Researcher: The target is a DUF4258 domain-containing protein from Pseudomonadota. Its sequence is: MDRGFRKVRRDLINALQSGNYLHAARGSIEVKNLLATGEVSAGQLIEVIGACKGTDHHCSAHHSVPDLAVHVLKKAGWYIKFYFIEPETWFISVHR

The binder is an antibody Fv, with VH and VL each numbered sequentially rather than by an antibody scheme. It starts as: VH: QITLKESGPTLVKPTQTLTLTCTVSGFSRTLLQVHWIRQPPGKALEWLGVIHRDGNTVYNAAFMSRLTITKDNSKNQVVLTMNNMDPVDTATYYCARRGNPYLSFGYWGQGTLVTVSS VL: DIQMTQSPSSLSASVGDRVTITCKASQDVSRFLAWYQQKPGKAPKLLIYDASKRATGVPDRFSGSGYGTDFTFTISSLQPEDIATYFCQQNWTNGLTFGQGTKLEIK

Modelled complex:
Amino acid sequence: MDRGFRKVRRDLINALQSGNYLHAARGSIEVKNLLATGEVSAGQLIEVIGACKGTDHHCSAHHSVPDLAVHVLKKAGWYIKFYFIEPETWFISVHR
Amino acid sequence: QITLKESGPTLVKPTQTLTLTCTVSGFSRTLLQVHWIRQPPGKALEWLGVIHRDGNTVYNAAFMSRLTITKDNSKNQVVLTMNNMDPVDTATYYCARRGNPYLSFGYWGQGTLVTVSS
Amino acid sequence: DIQMTQSPSSLSASVGDRVTITCKASQDVSRFLAWYQQKPGKAPKLLIYDASKRATGVPDRFSGSGYGTDFTFTISSLQPEDIATYFCQQNWTNGLTFGQGTKLEIK
Repeated sequence: MDRGFRKVRRDLINALQSGNYLHAARGSIEVKNLLATGEVSAGQLIEVIGACKGTDHHCSAHHSVPDLAVHVLKKAGWYIKFYFIEPETWFISVHR
Repeated sequence: QITLKESGPTLVKPTQTLTLTCTVSGFSRTLLQVHWIRQPPGKALEWLGVIHRDGNTVYNAAFMSRLTITKDNSKNQVVLTMNNMDPVDTATYYCARRGNPYLSFGYWGQGTLVTVSS
Repeated sequence: DIQMTQSPSSLSASVGDRVTITCKASQDVSRFLAWYQQKPGKAPKLLIYDASKRATGVPDRFSGSGYGTDFTFTISSLQPEDIATYFCQQNWTNGLTFGQGTKLEIK
């Protein structure tokens, strides 16, 4: 469990550090993405993510793509939802 | 080895639109984030904005009303457009990107001086 | 915007001296503080990122420390080729801001 979570955290931080991430281009009401709007920075998100522990992490199947794992981190009032499709990291939601 | 190079006019008249192009060499498929930064003579650097890999842009609020950053992935080019130039906009303009895995700017173009005067 | 204030604005030192430059942020920027070297007519060169980590190829004599609002950049033994302007930059917010710079000269 810690091993799976720690890799997810590391991969997410690496994506933010390198700028190698994409945003799910959705106009849905659920999708609030403060990283995409620029209201939160990569550095600020890295700090939140770095403080996460395994208990802050939830993983479930994507509603339309059963083989795709969707991850949620909740920490310090933040909600961060994302998935990996190699080699890409995709942010779905980033908000408080 | 990643290189960036700015190109465009060196003299612009007040009220005109500035268009600068940043050509990124050495890596065509990973045109990640590209930033525009300027330095007025003898003054601090000012961040103008960024265009991300997916085309998403974030601008410095002080410039966002007259600033547009676009890209052409097929040419590995990022284009800065700044409307309504004024003499206070005289500066050296740089394109830059982060040095992986740094959040800080590890790669800079040589810079191009743009003078705004009548 | 987060204001970055450097001290001193200029500095004169001898080869072999220890040089210290400080940078104060108007708000907490965590570790997201960089130091650059800029020689006249040249683009800035990244020396230090994340407050204390040297960028690739940067000599050991360059170091940084600090967290939050107060940061220090040090050259342990000044070399003739270190004549330049040095400045800090925060990347904690998307409104990235730079210090005004410290001009370093050799006595």

Where does it sit on the target?

Modeller: On a patch of helices and loops. VH covers the target stretch around Gln17 to Leu22 and reaches Ala36, Gly38, Ile46 and the strand residue Glu88. VL lies along the target loop and helix from Gly38 to Glu47. All structures and binding effects here come from evaluating computer-built interfaces, with nothing measured. Each variant is compared with the parent sequence, meaning the best design up to that point.

Researcher: What happens with VH aspartate 54 to isoleucine, VH leucine 103 to serine and VL tryptophan 92 to tyrosine together?

Modeller: This variant is predicted to diminish binding sharply. In the parent sequence, VH Asp54 touches target Leu22 and hydrogen bonds to the His23 backbone, while VH Leu103 rests against target Gln17 and Ile46. VL Trp92 covers target Gly43, Gln44 and Glu47, with its backbone bonded to Ser41. The variant has no reliable placement, and the blame cannot be divided among its substitutions.

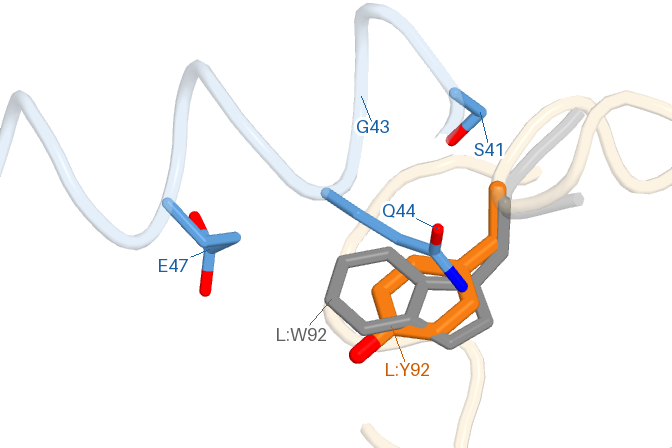
VL tryptophan 92 to tyrosine, overlaid on the parent pose, with the old side chain gray, the new one orange, and target Ser41, Gly43, Gln44 and Glu47 blue. Dashes in these pictures mark polar contacts in a single prediction; the text follows the consensus of the predictions, so the two can differ.

Researcher: What about VH glutamine 33 to tyrosine, in CDR-H1?

Modeller: It is predicted to diminish binding greatly. VH Gln33 lies against target Gly19, where the surface is essentially backbone. A rigid ring may be too bulky there, though the variant's pose is too uncertain to show it.

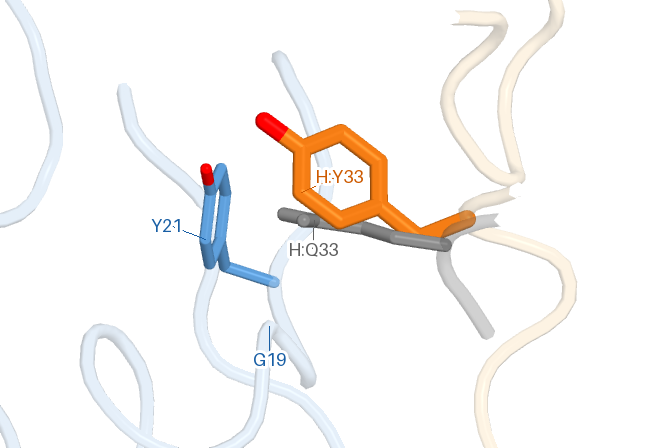
VH glutamine 33 to tyrosine, beside target Gly19 and Tyr21.

Researcher: And VH aspartate 54 to arginine, in CDR-H2?

Modeller: Binding is predicted to diminish steeply. A short acid next to target Leu22 and His23 becomes a long base, and no dependable pose emerges. Its size, or another positive charge beside VH Arg53, could be responsible.

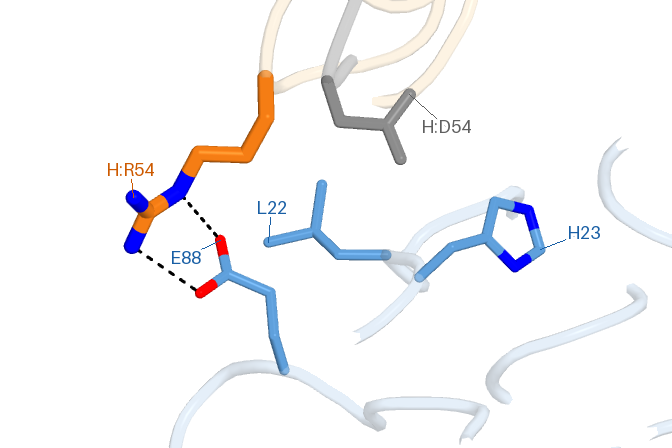
VH aspartate 54 to arginine, with target Leu22, His23 and Glu88.

Researcher: How does VH leucine 103 to glycine, in CDR-H3, fare?

Modeller: That substitution is predicted to diminish binding severely. Glycine removes the side chain that meets target Gln17 and Ile46, and the complex becomes poorly defined. Lost hydrophobic contact is a likely cause, perhaps with a looser loop.

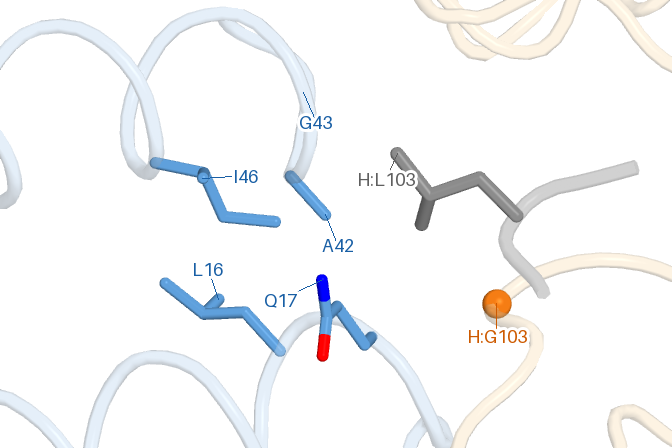
VH leucine 103 to glycine, facing target Gln17, Ala42 and Ile46.

Researcher: What does VH histidine 52 to threonine do?

Modeller: It is predicted to leave binding about the same. In CDR-H2, His52 leans on target Tyr21, whereas threonine finds no consistent partner. VH Asn56 also loses its hold on target Ala36, and VL Phe32 leaves target Ile46, but the VL Trp92 backbone gains a hydrogen bond to target Gln44. These shifts may offset one another. The parent sequence keeps histidine.

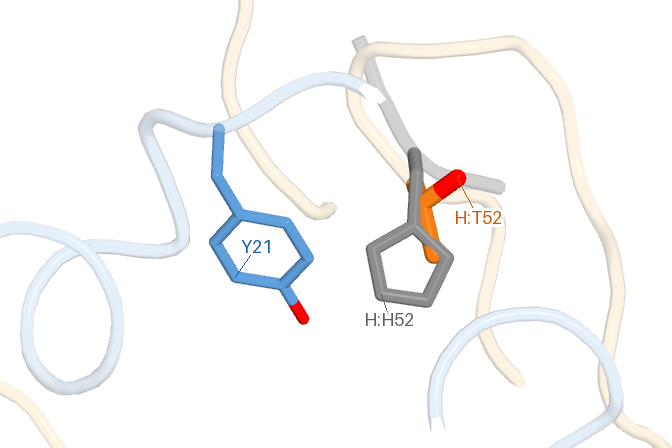
VH histidine 52 to threonine, next to target Tyr21.

Researcher: Suppose VH tyrosine 102 to phenylalanine comes with VL phenylalanine 32 to isoleucine and VL asparagine 94 to aspartate?

Modeller: Together they are predicted to diminish binding greatly. VH Tyr102 only grazes target Gln17, but VL Phe32 covers target Gly43, Ile46 and Glu47, and VL Asn94 hydrogen bonds to the backbone of target Gly38 and Val40. Aspartate cannot donate hydrogen bonds as an amide does, and isoleucine lacks a flat ring. Either could matter, but neither is isolated, and the new contacts are unresolved.

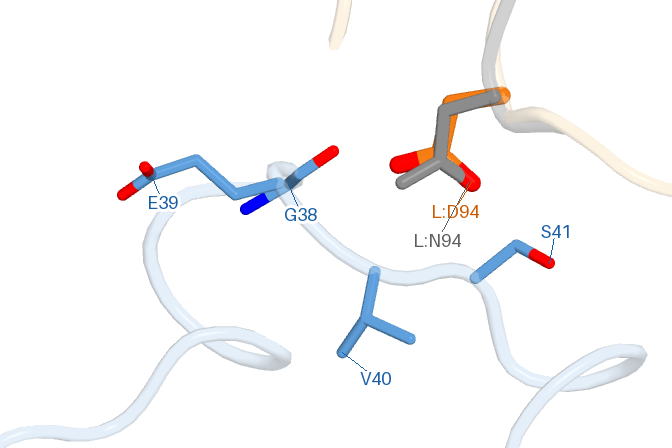
VL asparagine 94 to aspartate, along target Gly38, Glu39, Val40 and Ser41.

Researcher: What about VH leucine 103 to serine by itself?

Modeller: Alone, it is predicted to diminish binding sharply, with no trustworthy pose. Small, polar serine probably cannot replace leucine against target Gln17 and Ile46. This could account for the first variant's result, although it does not clear the other substitutions there.

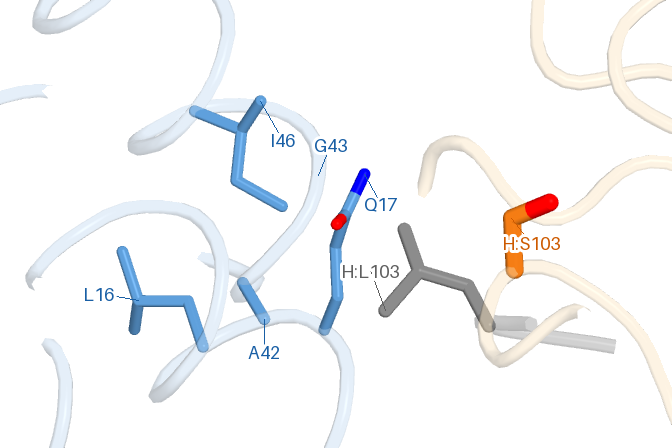
VH leucine 103 to serine, near target Gln17, Ala42 and Ile46.

Researcher: And VH leucine 103 to phenylalanine?

Modeller: It is predicted to diminish binding, though less than serine does. The ring keeps target Gln17 and Ile46 and adds Ala42 and Gly43. Elsewhere, VH Asn56 and Val58 lose their packing against target Ala36 and Gly38, and VL Asn94 loses its bond to the target Val40 backbone. The larger side chain may gain local contact by nudging the antibody off that neighbouring surface.

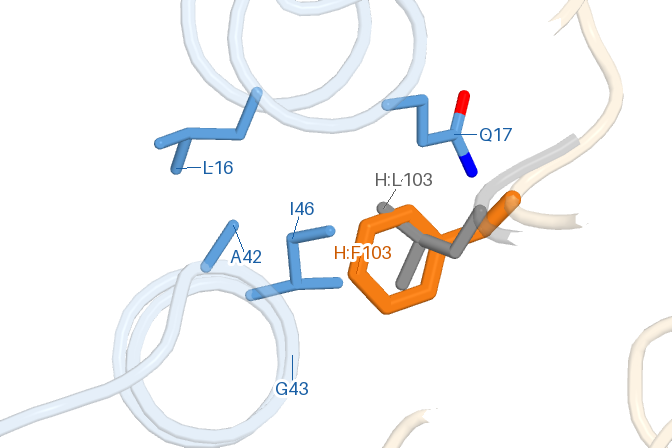
VH leucine 103 to phenylalanine, among target Gln17, Ala42, Gly43 and Ile46.

Researcher: Take three VH substitutions: arginine 53 to aspartate, aspartate 54 to leucine and leucine 103 to alanine. What follows?

Modeller: The combination is predicted to diminish binding severely, and it cannot be placed with confidence. VH Arg53 normally contacts target Leu22 and forms a salt bridge with Glu88, which aspartate might repel. VH Leu54 cannot make the side-chain bond to target His23, and VH Ala103 offers target Ile46 less surface. Their separate contributions are unknown.

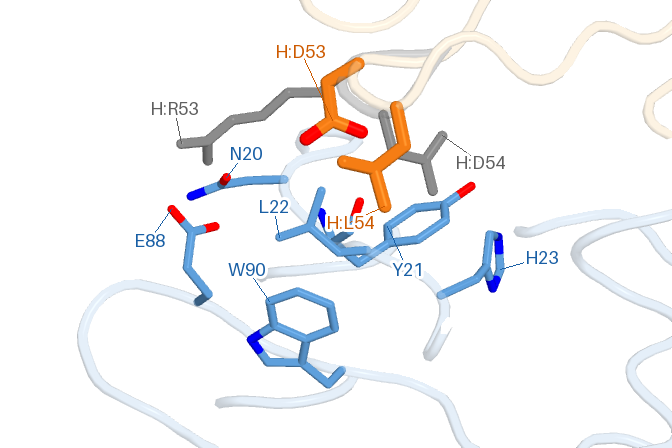
VH arginine 53 to aspartate and aspartate 54 to leucine, overlaid on the parent pose, with target Leu22, His23 and Glu88.

Researcher: How about glutamine 33 to tryptophan, arginine 53 to asparagine and arginine 98 to tryptophan, all in VH?

Modeller: These are predicted to diminish binding greatly. Neutral VH Asn53 gives up the charge pairing with target Glu88. Large rings replace VH Gln33, against target Gly19, and VH Arg98, which skims target Leu16, Gln17 and Ala42. Crowding is plausible, but there is no settled pose to confirm it.

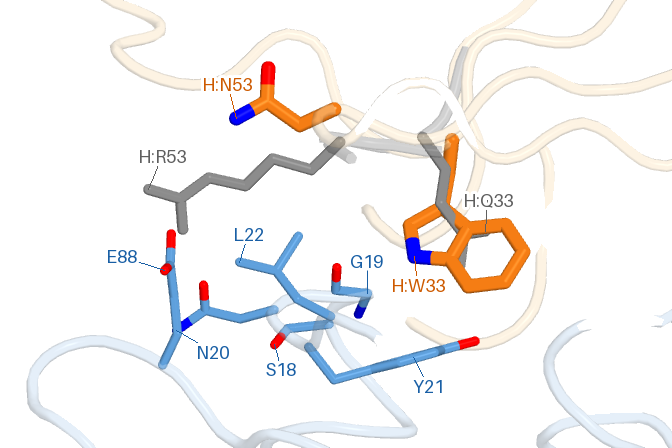
VH glutamine 33 to tryptophan and arginine 53 to asparagine, with target Gly19, Leu22 and Glu88.

Researcher: What comes of VH leucine 103 to asparagine?

Modeller: Binding is predicted to diminish, less drastically than with glycine or serine. Asparagine is close to leucine in size but polar, so it probably makes a poorer partner for target Ile46 and the carbon chain of Gln17. Its own contacts remain uncertain.

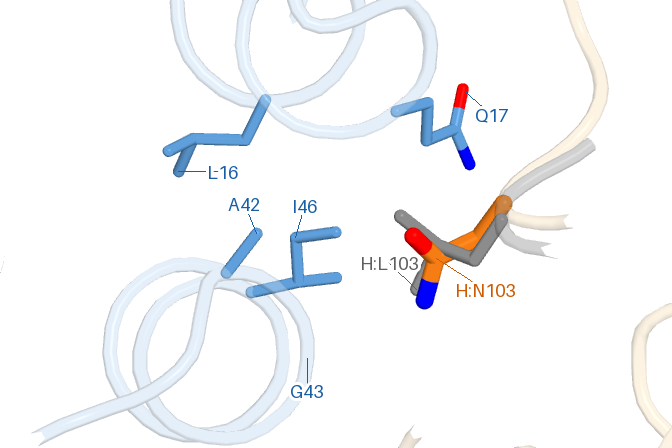
VH leucine 103 to asparagine, opposite target Gln17, Ala42 and Ile46.

Researcher: And VH valine 58 to isoleucine, in CDR-H2?

Modeller: This substitution is predicted to boost binding. Both side chains sit against target Gly38, and isoleucine's extra carbon may cover that exposed backbone more snugly. The contacts alone do not explain the gain, since the only difference is that VH Asn56 stops packing against target Ala36. VH Ile58 enters the parent sequence.

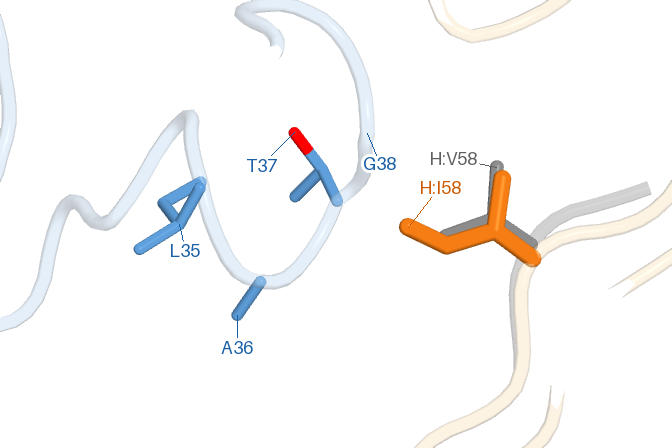
VH valine 58 to isoleucine, by target Leu35, Ala36, Thr37 and Gly38.

Researcher: From there, what does VH isoleucine 58 to glutamate do?

Modeller: It is predicted to diminish binding steeply, leaving the pose in doubt. A carboxylate against target Gly38 would probably shed water without finding a compensating partner, a cost that valine and isoleucine avoid. Isoleucine stays.

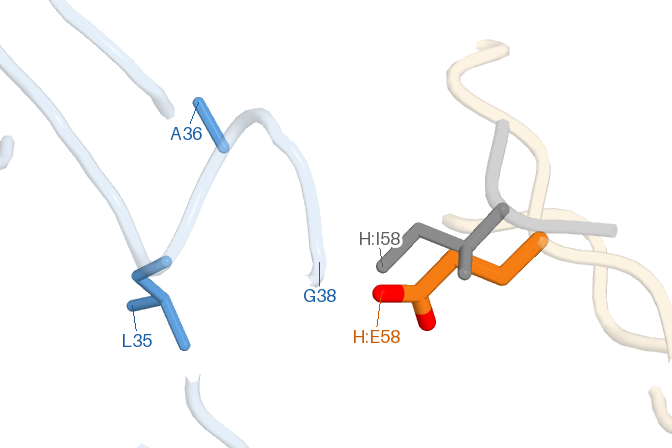
VH isoleucine 58 to glutamate, by target Leu35, Ala36 and Gly38.

Researcher: What about VH proline 101 to lysine, in CDR-H3?

Modeller: Binding is predicted to get a boost. Lysine, like proline, only brushes target Gln17. However, VH Arg98 gains a hydrogen bond to the target Leu16 backbone, while VH His52 loses its packing with target Tyr21. Removing proline's constraint may let the loop settle differently, which would make the benefit indirect. The parent sequence now carries VH Ile58 and Lys101.

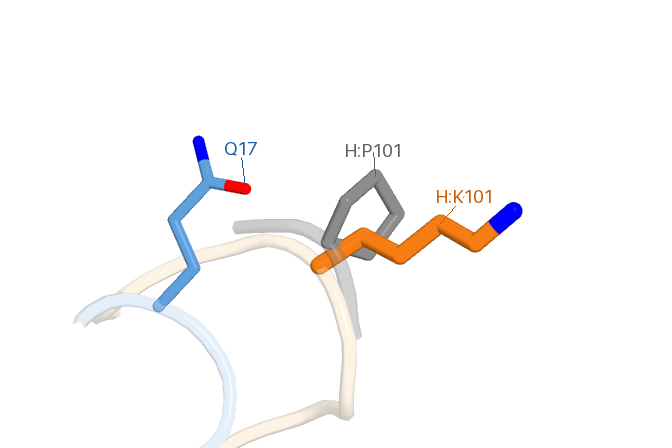
VH proline 101 to lysine, near target Gln17.

Researcher: Now consider VH arginine 53 to lysine, VH aspartate 54 to glycine and VL asparagine 91 to leucine.

Modeller: As a group, they are predicted to boost binding. VH Lys53 does what arginine does in the parent sequence: it hydrogen bonds to target Asn20, contacts Leu22 and pairs with Glu88. VH Gly54 gives up the bond to the target His23 backbone and scarcely reaches Leu22. VL position 91 stays at the fringe of target Ser41, and the VL Trp92 backbone gains a bond to target Gln44. Glycine might ease the CDR-H2 turn, but no single substitution can take the credit. All three are carried forward.

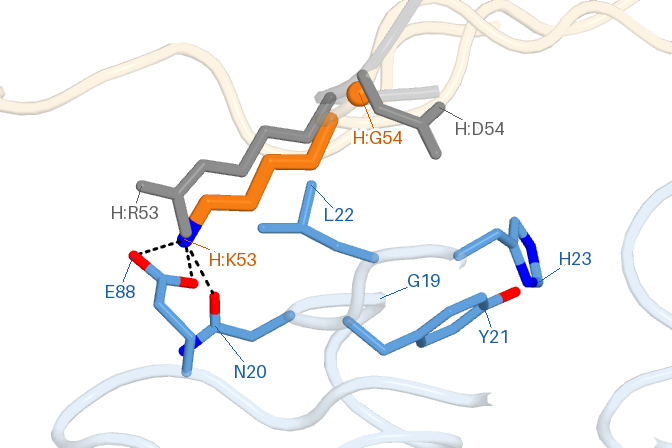
VH arginine 53 to lysine and aspartate 54 to glycine, with target Asn20, Leu22, His23 and Glu88.

Researcher: What happens with leucine 32 to valine, arginine 98 to asparagine and leucine 103 to arginine, all in VH?

Modeller: That variant is predicted to diminish binding severely and has no convincing placement. Shorter side chains may break the contact of VH Leu32 with target Asn20 and the bond from VH Arg98 to target Leu16. VH Leu103, now nestled against target Gln17, Ala42 and Ile46, becomes long and charged in a largely nonpolar spot. Any of these could contribute.

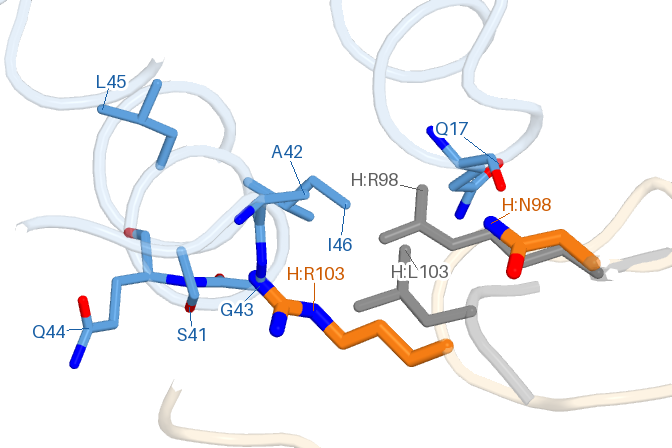
VH leucine 103 to arginine and arginine 98 to asparagine, overlaid on the parent pose, with target Gln17, Ala42 and Ile46.

Researcher: How does VH glycine 54 to isoleucine fare?

Modeller: It is predicted to diminish binding. Isoleucine presses against target Leu22, which glycine hardly reaches, so the contacts do not explain the loss. A branched side chain may suit the loop's backbone shape less well.

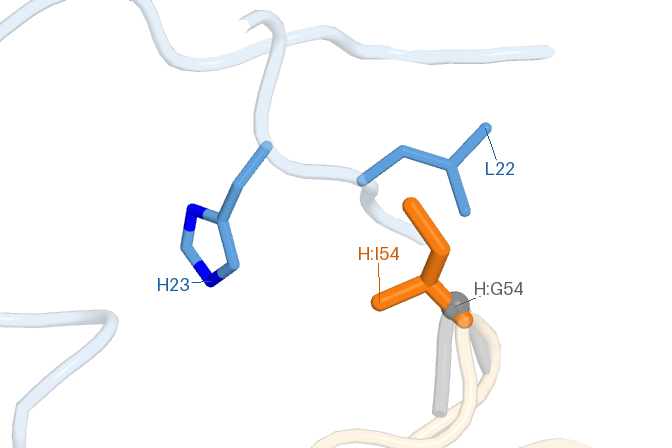
VH glycine 54 to isoleucine, beside target Leu22 and His23.

Researcher: And VH glycine 54 to leucine?

Modeller: This too is predicted to diminish binding. Leucine reaches target Leu22 and Trp90, and VH His52 again packs with target Tyr21, but VH Leu32 parts from target Asn20. Bulk here may shift the neighbouring loops at a cost that outweighs the added contact. Glycine stays.

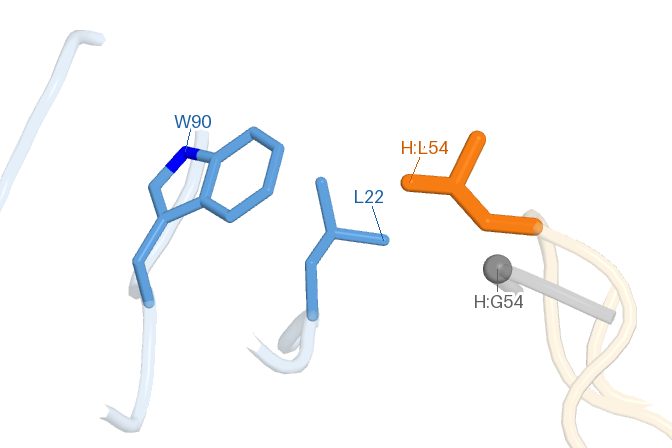
VH glycine 54 to leucine, beside target Leu22 and Trp90.

Researcher: Which design comes out best overall?

Modeller: The one with VH Lys53, Gly54, Ile58 and Lys101, plus VL Leu91. Together these are predicted to boost binding greatly over the start, and the interface is modelled with confidence. Its sequence is: VH: QITLKESGPTLVKPTQTLTLTCTVSGFSRTLLQVHWIRQPPGKALEWLGVIHKGGNTIYNAAFMSRLTITKDNSKNQVVLTMNNMDPVDTATYYCARRGNKYLSFGYWGQGTLVTVSS VL: DIQMTQSPSSLSASVGDRVTITCKASQDVSRFLAWYQQKPGKAPKLLIYDASKRATGVPDRFSGSGYGTDFTFTISSLQPEDIATYFCQQLWTNGLTFGQGTKLEIK

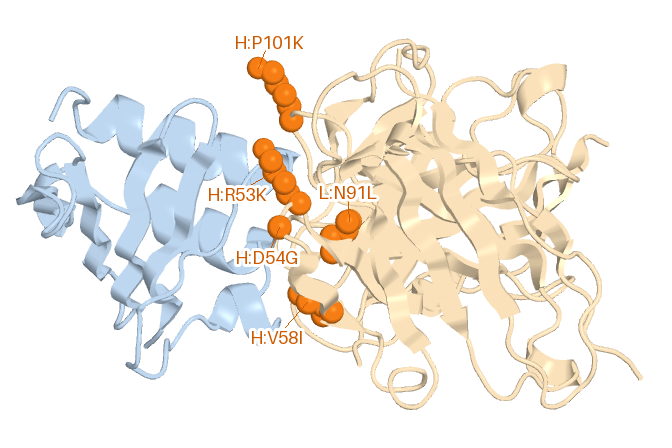
The whole final complex, with the target pale blue, the binder pale orange, and side chains that differ from the start as orange spheres.

Researcher: So what does this target want from a binder?

Modeller: The predictions favor aliphatic side chains of a fitting size at two VH positions: leucine at 103, against target Gln17, Ala42 and Ile46, and isoleucine at 58, over target Gly38. They also favor glutamine over an aromatic ring at VH 33, against target Gly19. A positive residue at VH 53 facing target Glu88 appears useful, though that position only changes alongside others. Glycine does better than bulky hydrophobic residues at VH 54, and lysine does better than proline at VH 101, possibly by helping VH Arg98 reach the target backbone.

In VL, the favored design keeps aromatic Phe32 and Trp92 on the target helix around Gly43, Ser30 and Arg31 as polar partners for target Glu47, and the Asn94 amide on the backbone of target Gly38 and Val40. Support for these comes from modelled contacts, since none is varied alone.

The predictions argue against small, polar or oversized residues at VH 103, an acid at VH 58, and added bulk at VH 33 or 54. Touching more of the target is not enough, as phenylalanine at VH 103 and leucine at VH 54 both add local contact yet are predicted to diminish binding.